# Minibinder variants against a Spirosoma HTH LytTR-type domain-containing protein

Target sequence: MKRLPGKRGEHHYDPQQVLYLTGHINYSFLHLLNGEVVMSCRTLKWFEDQWPQFLRVHKKVLINQTYIASCKPAGNSTDTNYITMINDTSFEIARRRVPGVLNLLAQLELMSA

Starting binder: NNYYKRYEKVFEEIIEKLNRVSKRKGLSIDQMESFLEIMEKIVEEGAKNGASEKAVLREMEKELRKFIRKAQ

Structure prediction before any mutation:
């Protein structure tokens, strides 16, 4: 179960409002559904540990499973796998993460032909 | 690592201010990253000189005001 801080102190983030996160060194950018971008001094790992609905698809990318629009798996092992969010932003899935991501997406019935 | 922990509260306060500026002015990620580089230099200098949290905060606020003017 994901625990949220109980008090407003600008450290409280509502995961339902976050489309995806991108990471840079020791900080993260939260890309909100309304188009705003918010910086946090937390790493992607911190959010990943707190928000079970988010999926790590790349070293620097953590996406909200709720807002995945589609995933086009590669036709062969050398092609790149991509995942597309409901705002049409696409992310490459890191090669080593592909098996886990595709397995989870199959359970969510988001794999399209 | 040690000086990020020593000045953690200063980072948090300045990042909150930067986020409020970004909401009003629409700063790009590149602009925000540029300011973070300035913050890191201030922290490194402060740690080297044994500066207080308040002194580092004041320097970061000064640089934030300069940054806001340049971002217009």
């Amino acid at each position: 179960m994901k625990r949220l801080p109980g008090k407003r102190g600008e450290h409280h983030y509502d995961p339902q409002q976050v489309l995806y996160l991108t990471g840079h060194i020791n900080y993260s950018f939260l890309h909100l559904l309304n188009g705003e971008v918010v910086m946090s001094c937390r790493t992607l790992k911190w959010f990943e540990d707190q928000w079970p609905q988010f999926l790590r698809v790349h070293k620097k990318v953590l996406i909200n499973q709720t807002y995945i629009a589609s995933c086009k798996p590669a036709g062969n092992s050398t092609d790149t796998n991509y995942i597309t969010m409901i705002n049409d932003t696409s992310f490459e899935i890191a090669r080593r993460r592909v098996p886990g991501v595709l397995n989870l997406l199959a359970q969510l019935e988001l794999m399209s032909a | 690592n040690n000086y990020y922990k020593r000045y953690e509260k200063v980072f948090e306060e300045i990042i909150e201010k930067l986020n409020r500026v970004s909401k009003r002015k629409g700063l790009s990620i590149d602009q925000m990253e540029s300011f973070l580089e300035i913050m890191e230099k201030i922290v490194e200098e402060g740690a080297k000189n044994g500066a207080s949290e308040k002194a580092v905060l004041r320097e970061m606020e000064k640089e934030l005001r300069k940054f806001i003017r340049k971002a217009q």

All structures and binding outcomes here were computed, and none was measured in an experiment.

## E33A

E33A, in the binder's second helix, was predicted to be helpful, and the variant became the parent. Glu33 had hydrogen-bonded to the target's His24 and rested against Tyr27 and Phe29, whereas alanine touched only His24. In the first helix, the binder's Phe11 and Ile15 gained contact with target Tyr27, and Ile15 also reached Ser40. Removing an acid from this aromatic patch may have been worth more than its hydrogen bond.

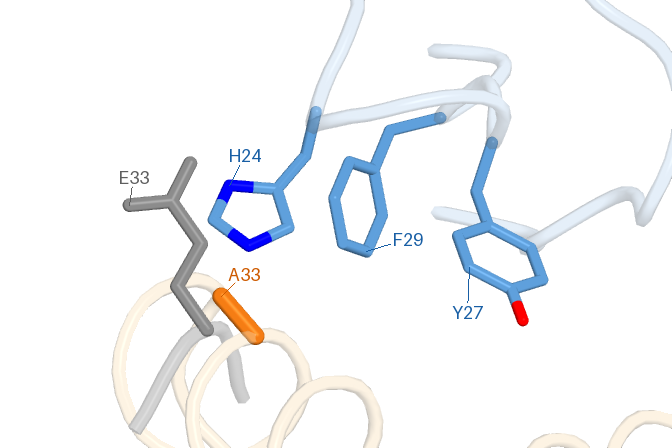
E33A beside the target's His24, Tyr27 and Phe29, with the old side chain gray, the new one orange and target residues blue. Here and below, any dashes link polar atoms that lie close in one sampled model; some don't hold up in repeat predictions, and the text doesn't count them.

## R20D

The charge reversal R20D, in the first helix, was predicted to be harmless but no improvement, so the parent stayed. Neither side chain made lasting contact with the target, which probably explains the tolerance.

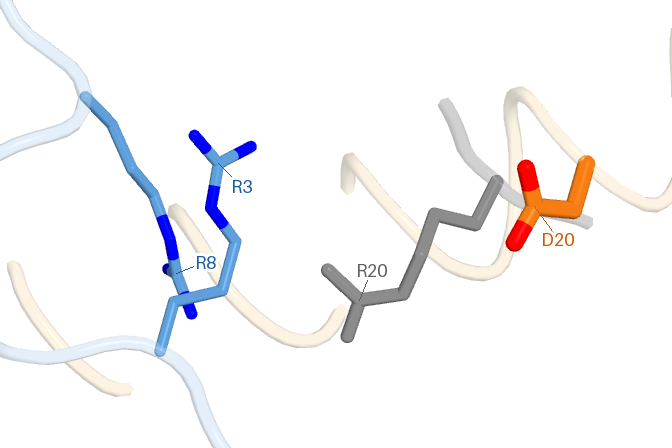
R20D with the target's Arg3 and Arg8.

## N19G

N19G was predicted to be very harmful. The binder's Asn19, in the first helix, had lain against the target's Val38 and Met39 and hydrogen-bonded to the Met39 backbone. Glycine kept none of this. Binder Ile15 also lost target Ser40, and binder Glu40 lost its hydrogen bond to Tyr27, although binder Ile29 picked up His31. The asparagine's amide probably anchored the helix to the target strand.

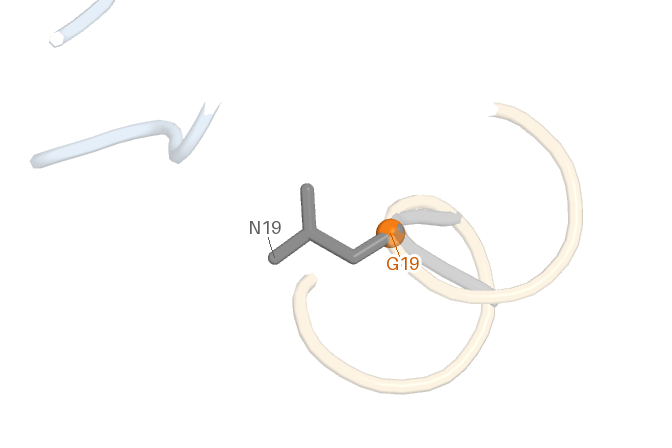
N19G, with the old binder superimposed on the new pose and no target residue near enough to draw.

## I29L

Although conservative, I29L in the second helix was predicted to be harmful. Isoleucine had touched the target's Phe29 and Val37, while leucine kept Phe29 but traded Val37 for His31. Contacts from binder Ile15 to target Ser40 and from binder Glu40 to Tyr27 also disappeared. Isoleucine's branch near the backbone may fit this hydrophobic spot better.

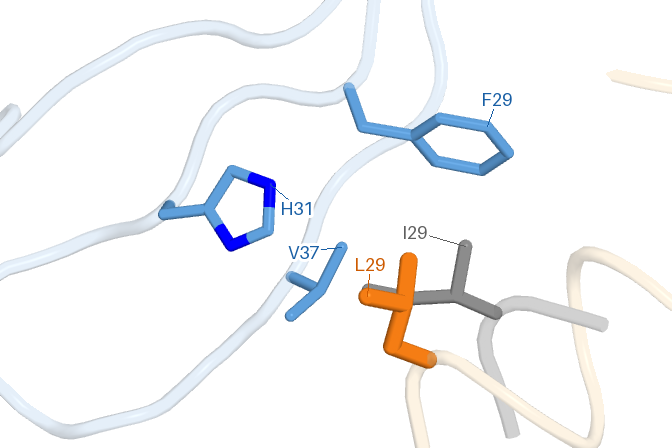
I29L among the target's Phe29, His31 and Val37.

## N19L

The replacement N19L was predicted to be severely harmful. The variant could not be placed reliably on the target, so its contacts were unknown. Leucine is close to asparagine in size but has no amide, suggesting that filling the space could not substitute for the hydrogen bond to the target's Met39 backbone.

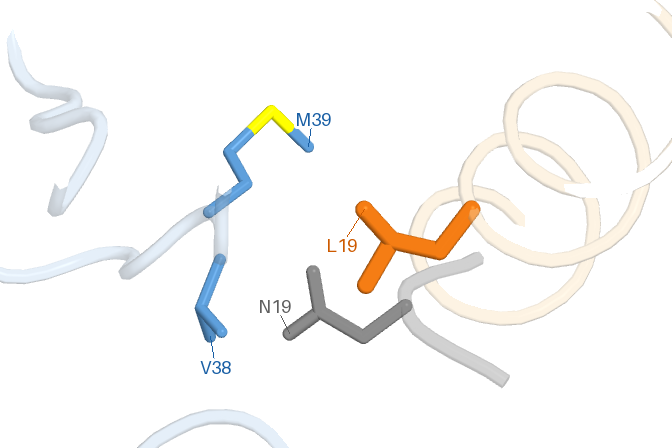
N19L next to the target's Val38 and Met39.

## E40M

In the second helix, E40M was predicted to be harmful. The binder's Glu40 had leaned on the target's Tyr27 and hydrogen-bonded to it, while methionine touched Ile25 instead. The flexible nonpolar chain apparently offered too little in exchange.

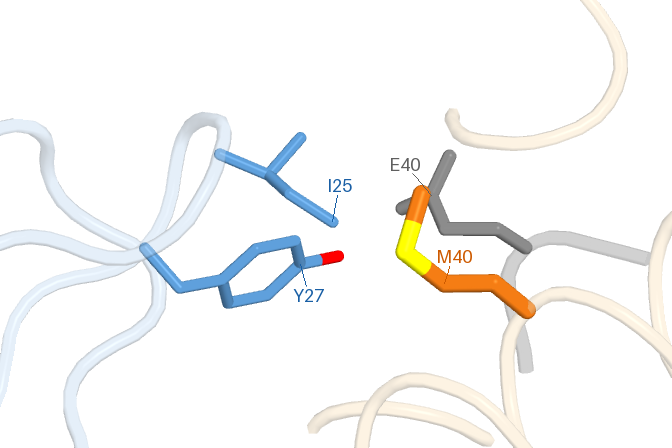
E40M with the target's Ile25 and Tyr27.

## N19F

N19F was predicted to be highly harmful and left the binding pose uncertain. Like glycine and leucine, phenylalanine has no side-chain group that can hydrogen-bond to the target's Met39 backbone, the likeliest shared cause. Its ring may also have crowded the strand.

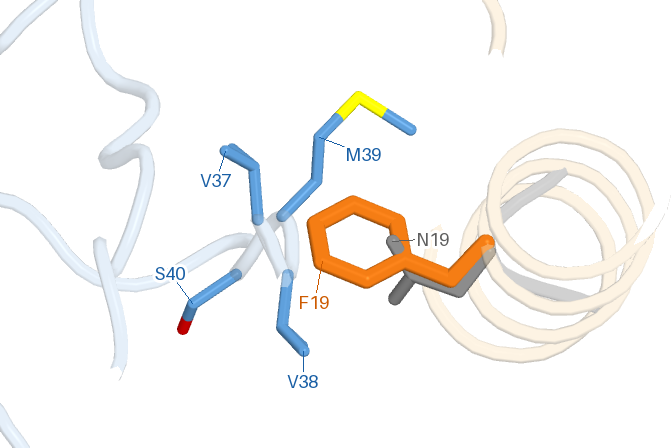
N19F, with the variant superimposed on the earlier design's pose beside the target's Val37, Val38, Met39 and Ser40.

## R20N

R20N was predicted to be harmless, with no gain over the parent. Like arginine and aspartate, asparagine here formed no persistent contact with the target. A salt bridge between the binder's Lys23 and the target's Glu36 was lost at no evident cost.

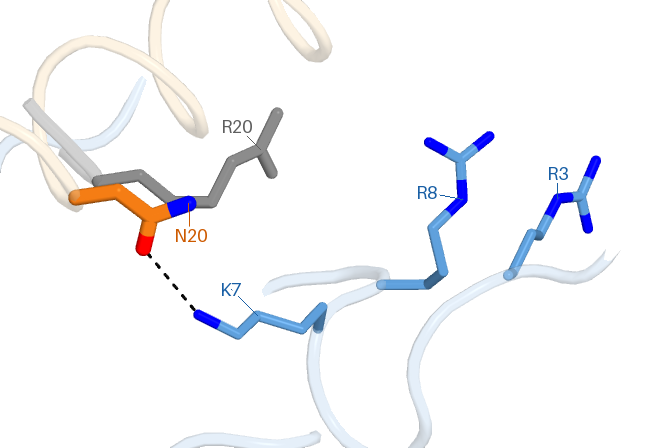
R20N with the target's Arg3, Lys7 and Arg8.

## E37I

The second-helix replacement E37I was predicted to be neutral, and it was not kept. The binder's Glu37 had hydrogen-bonded to the target's His24, whereas isoleucine did not engage the target. Binder Phe11 also lost contact with Tyr27. Neither interaction seemed essential in this parent.

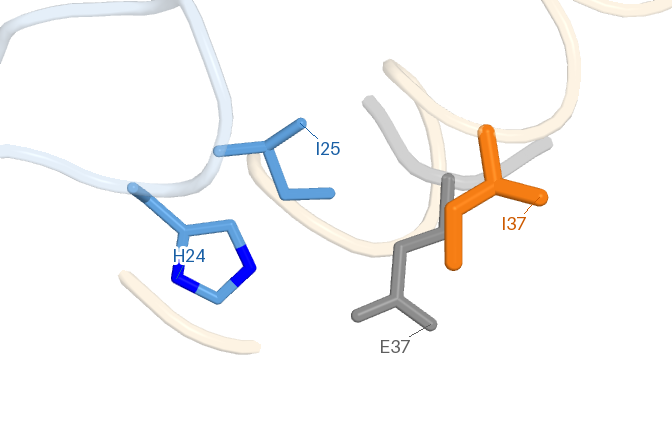
E37I near the target's His24 and Ile25.

## F11R

F11R, in the first helix, was predicted to be very helpful, and this variant, which retained E33A, became the parent. Arginine lay against the target's Tyr27, as phenylalanine had. The binder's Glu37 and Glu40 gained contact with target Ile25, while binder Ile15 lost Ser40. Arginine can form a cation–π interaction with an aromatic ring and tolerates solvent better than phenylalanine. Either might have helped, but the contacts alone did not explain so large a gain.

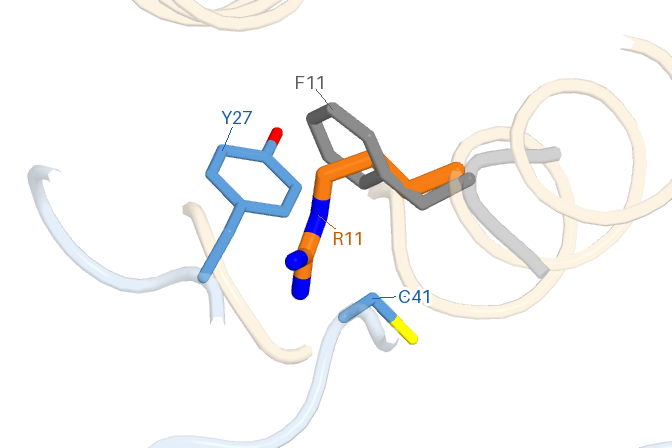
F11R with the target's Tyr27 and Cys41.

## Y4R

Near the start of the first helix, Y4R was predicted to be harmless without improving on the parent. Both tyrosine and arginine touched Asn26 in a target loop, so this contact apparently did not require an aromatic ring.

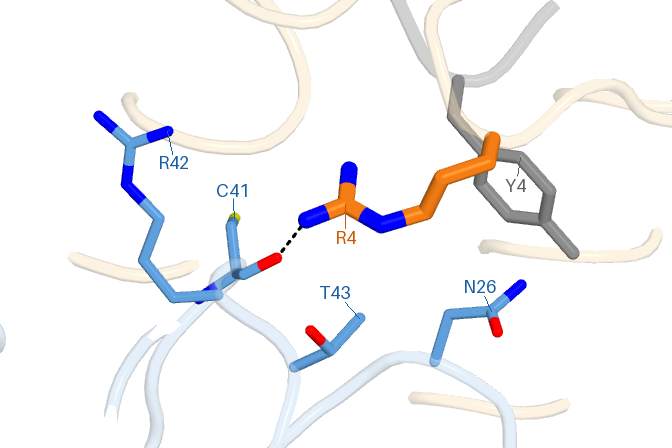
Y4R with the target's Asn26, Cys41, Arg42 and Thr43.

## E40F

E40F was predicted to be neutral and was not carried forward. In this parent, the binder's Glu40 touched the target's Ile25 and Tyr27 and hydrogen-bonded to the latter. Phenylalanine kept only Ile25. Binder Tyr4 gained a backbone hydrogen bond with target Asn26, and binder Leu36 lost Met39. Methionine had also given up Tyr27, so that loss alone could not explain the differing outcomes. The ring, the new hydrogen bond or the different parent may have compensated.

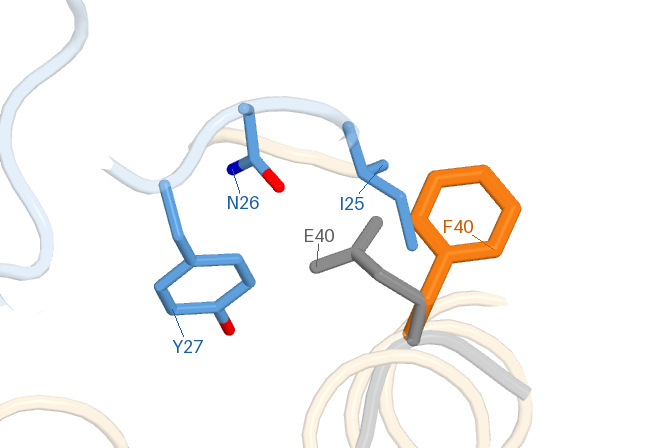
E40F beside the target's Ile25, Asn26 and Tyr27.

## M32F

M32F, in the second helix, was predicted to be harmful. Methionine had reached the target's Phe29, Val37 and Met39, but phenylalanine missed Val37, and binder Glu37 no longer rested against His24. A flexible chain probably follows this hydrophobic surface better than a rigid ring. As with I29L, the setback coincided with losing target Val37.

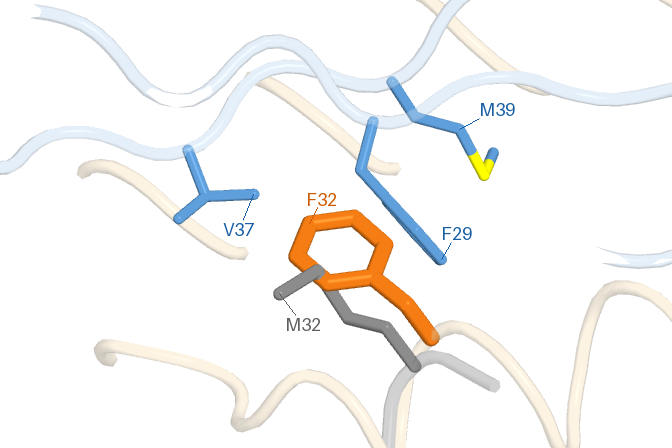
M32F against the target's Phe29, Val37 and Met39.

## E8L

The first-helix replacement E8L was predicted to be harmless, and the parent stood. The binder's Glu8 had formed a salt bridge with the target's Arg42 but also sat near the like-charged Glu10. Leucine only grazed Cys41 and Arg42. Losing an attraction and a repulsion together may have cancelled out.

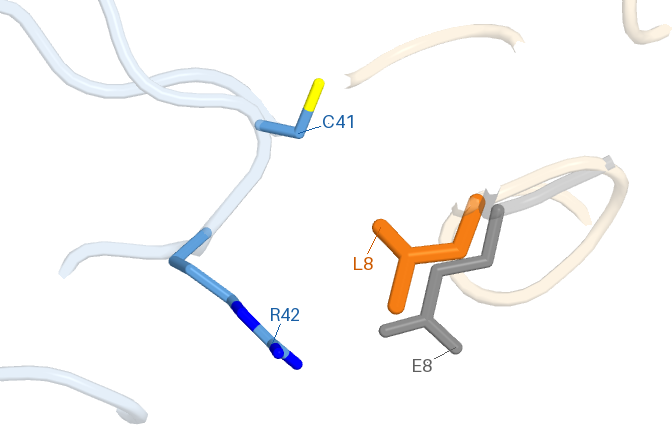
E8L near the target's Cys41 and Arg42.

## A33K

A33K was predicted to be neutral, so alanine stayed. Lysine kept the contact with the target's His24 and added Phe29, while binder Leu36 lost Met39. Since a long side chain was tolerated, the original glutamate's drawback was more plausibly its negative charge than its size.

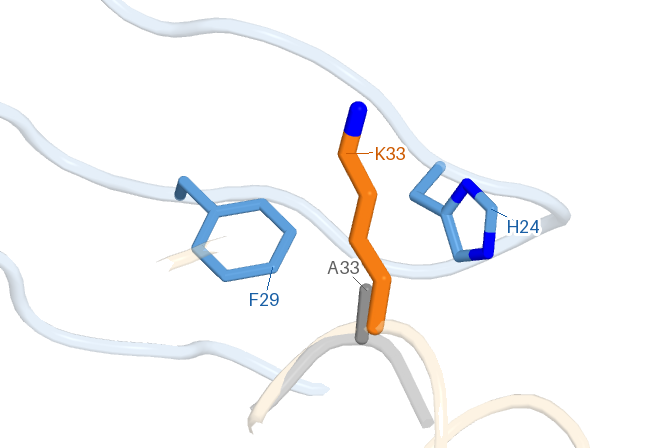
A33K beside the target's His24 and Phe29.

## I15W

I15W was predicted to be very harmful, and no dependable binding pose emerged. The binder's Ile15, in the first helix, had nestled against the target's Tyr27 and Met39. Tryptophan was probably too bulky for this central position.

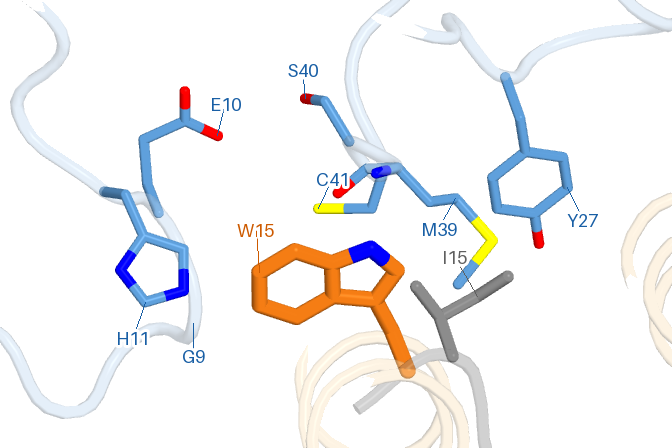
I15W with the target's Gly9, Glu10, His11, Tyr27, Met39, Ser40 and Cys41.

## Final design and target preferences

The best design combined E33A and F11R. It was predicted to bind far better than the starting binder, with a confidently modelled interface.

Final binder: NNYYKRYEKVREEIIEKLNRVSKRKGLSIDQMASFLEIMEKIVEEGAKNGASEKAVLREMEKELRKFIRKAQ

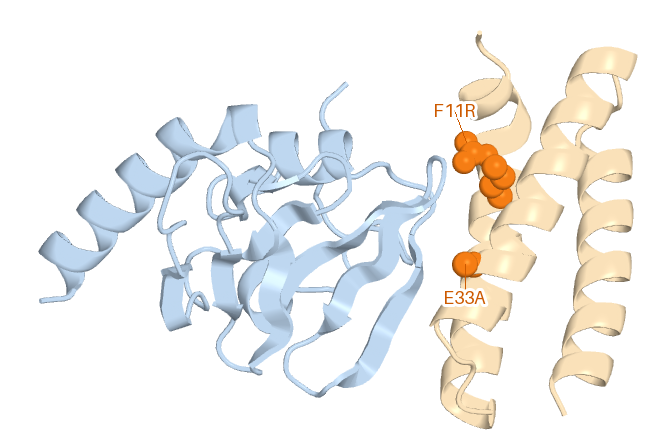
The final complex, with the target pale blue, the binder pale orange and the side chains that differ from the start as orange spheres.

The predictions favor two helices covering the target's Tyr27, Phe29, Val37 and Met39 with well-fitted nonpolar side chains. The binder's Ile15, Ile29 and Met32 each outperformed the alternative tried, and its Leu18 and Leu36 completed this surface but were not varied. The key polar anchor appears to be binder Asn19, hydrogen-bonded to the target's Met39 backbone.

Around that core, the predictions favor arginine at binder position 11, against target Tyr27, and alanine or lysine at 33, beside His24. Binder positions 4, 8, 20 and 37 tolerated the replacements tried, and position 40 accepted glutamate or phenylalanine. The changes to avoid are losing Asn19, placing bulky rings at 15 or 32, and using leucine at 29, glutamate at 33 or methionine at 40.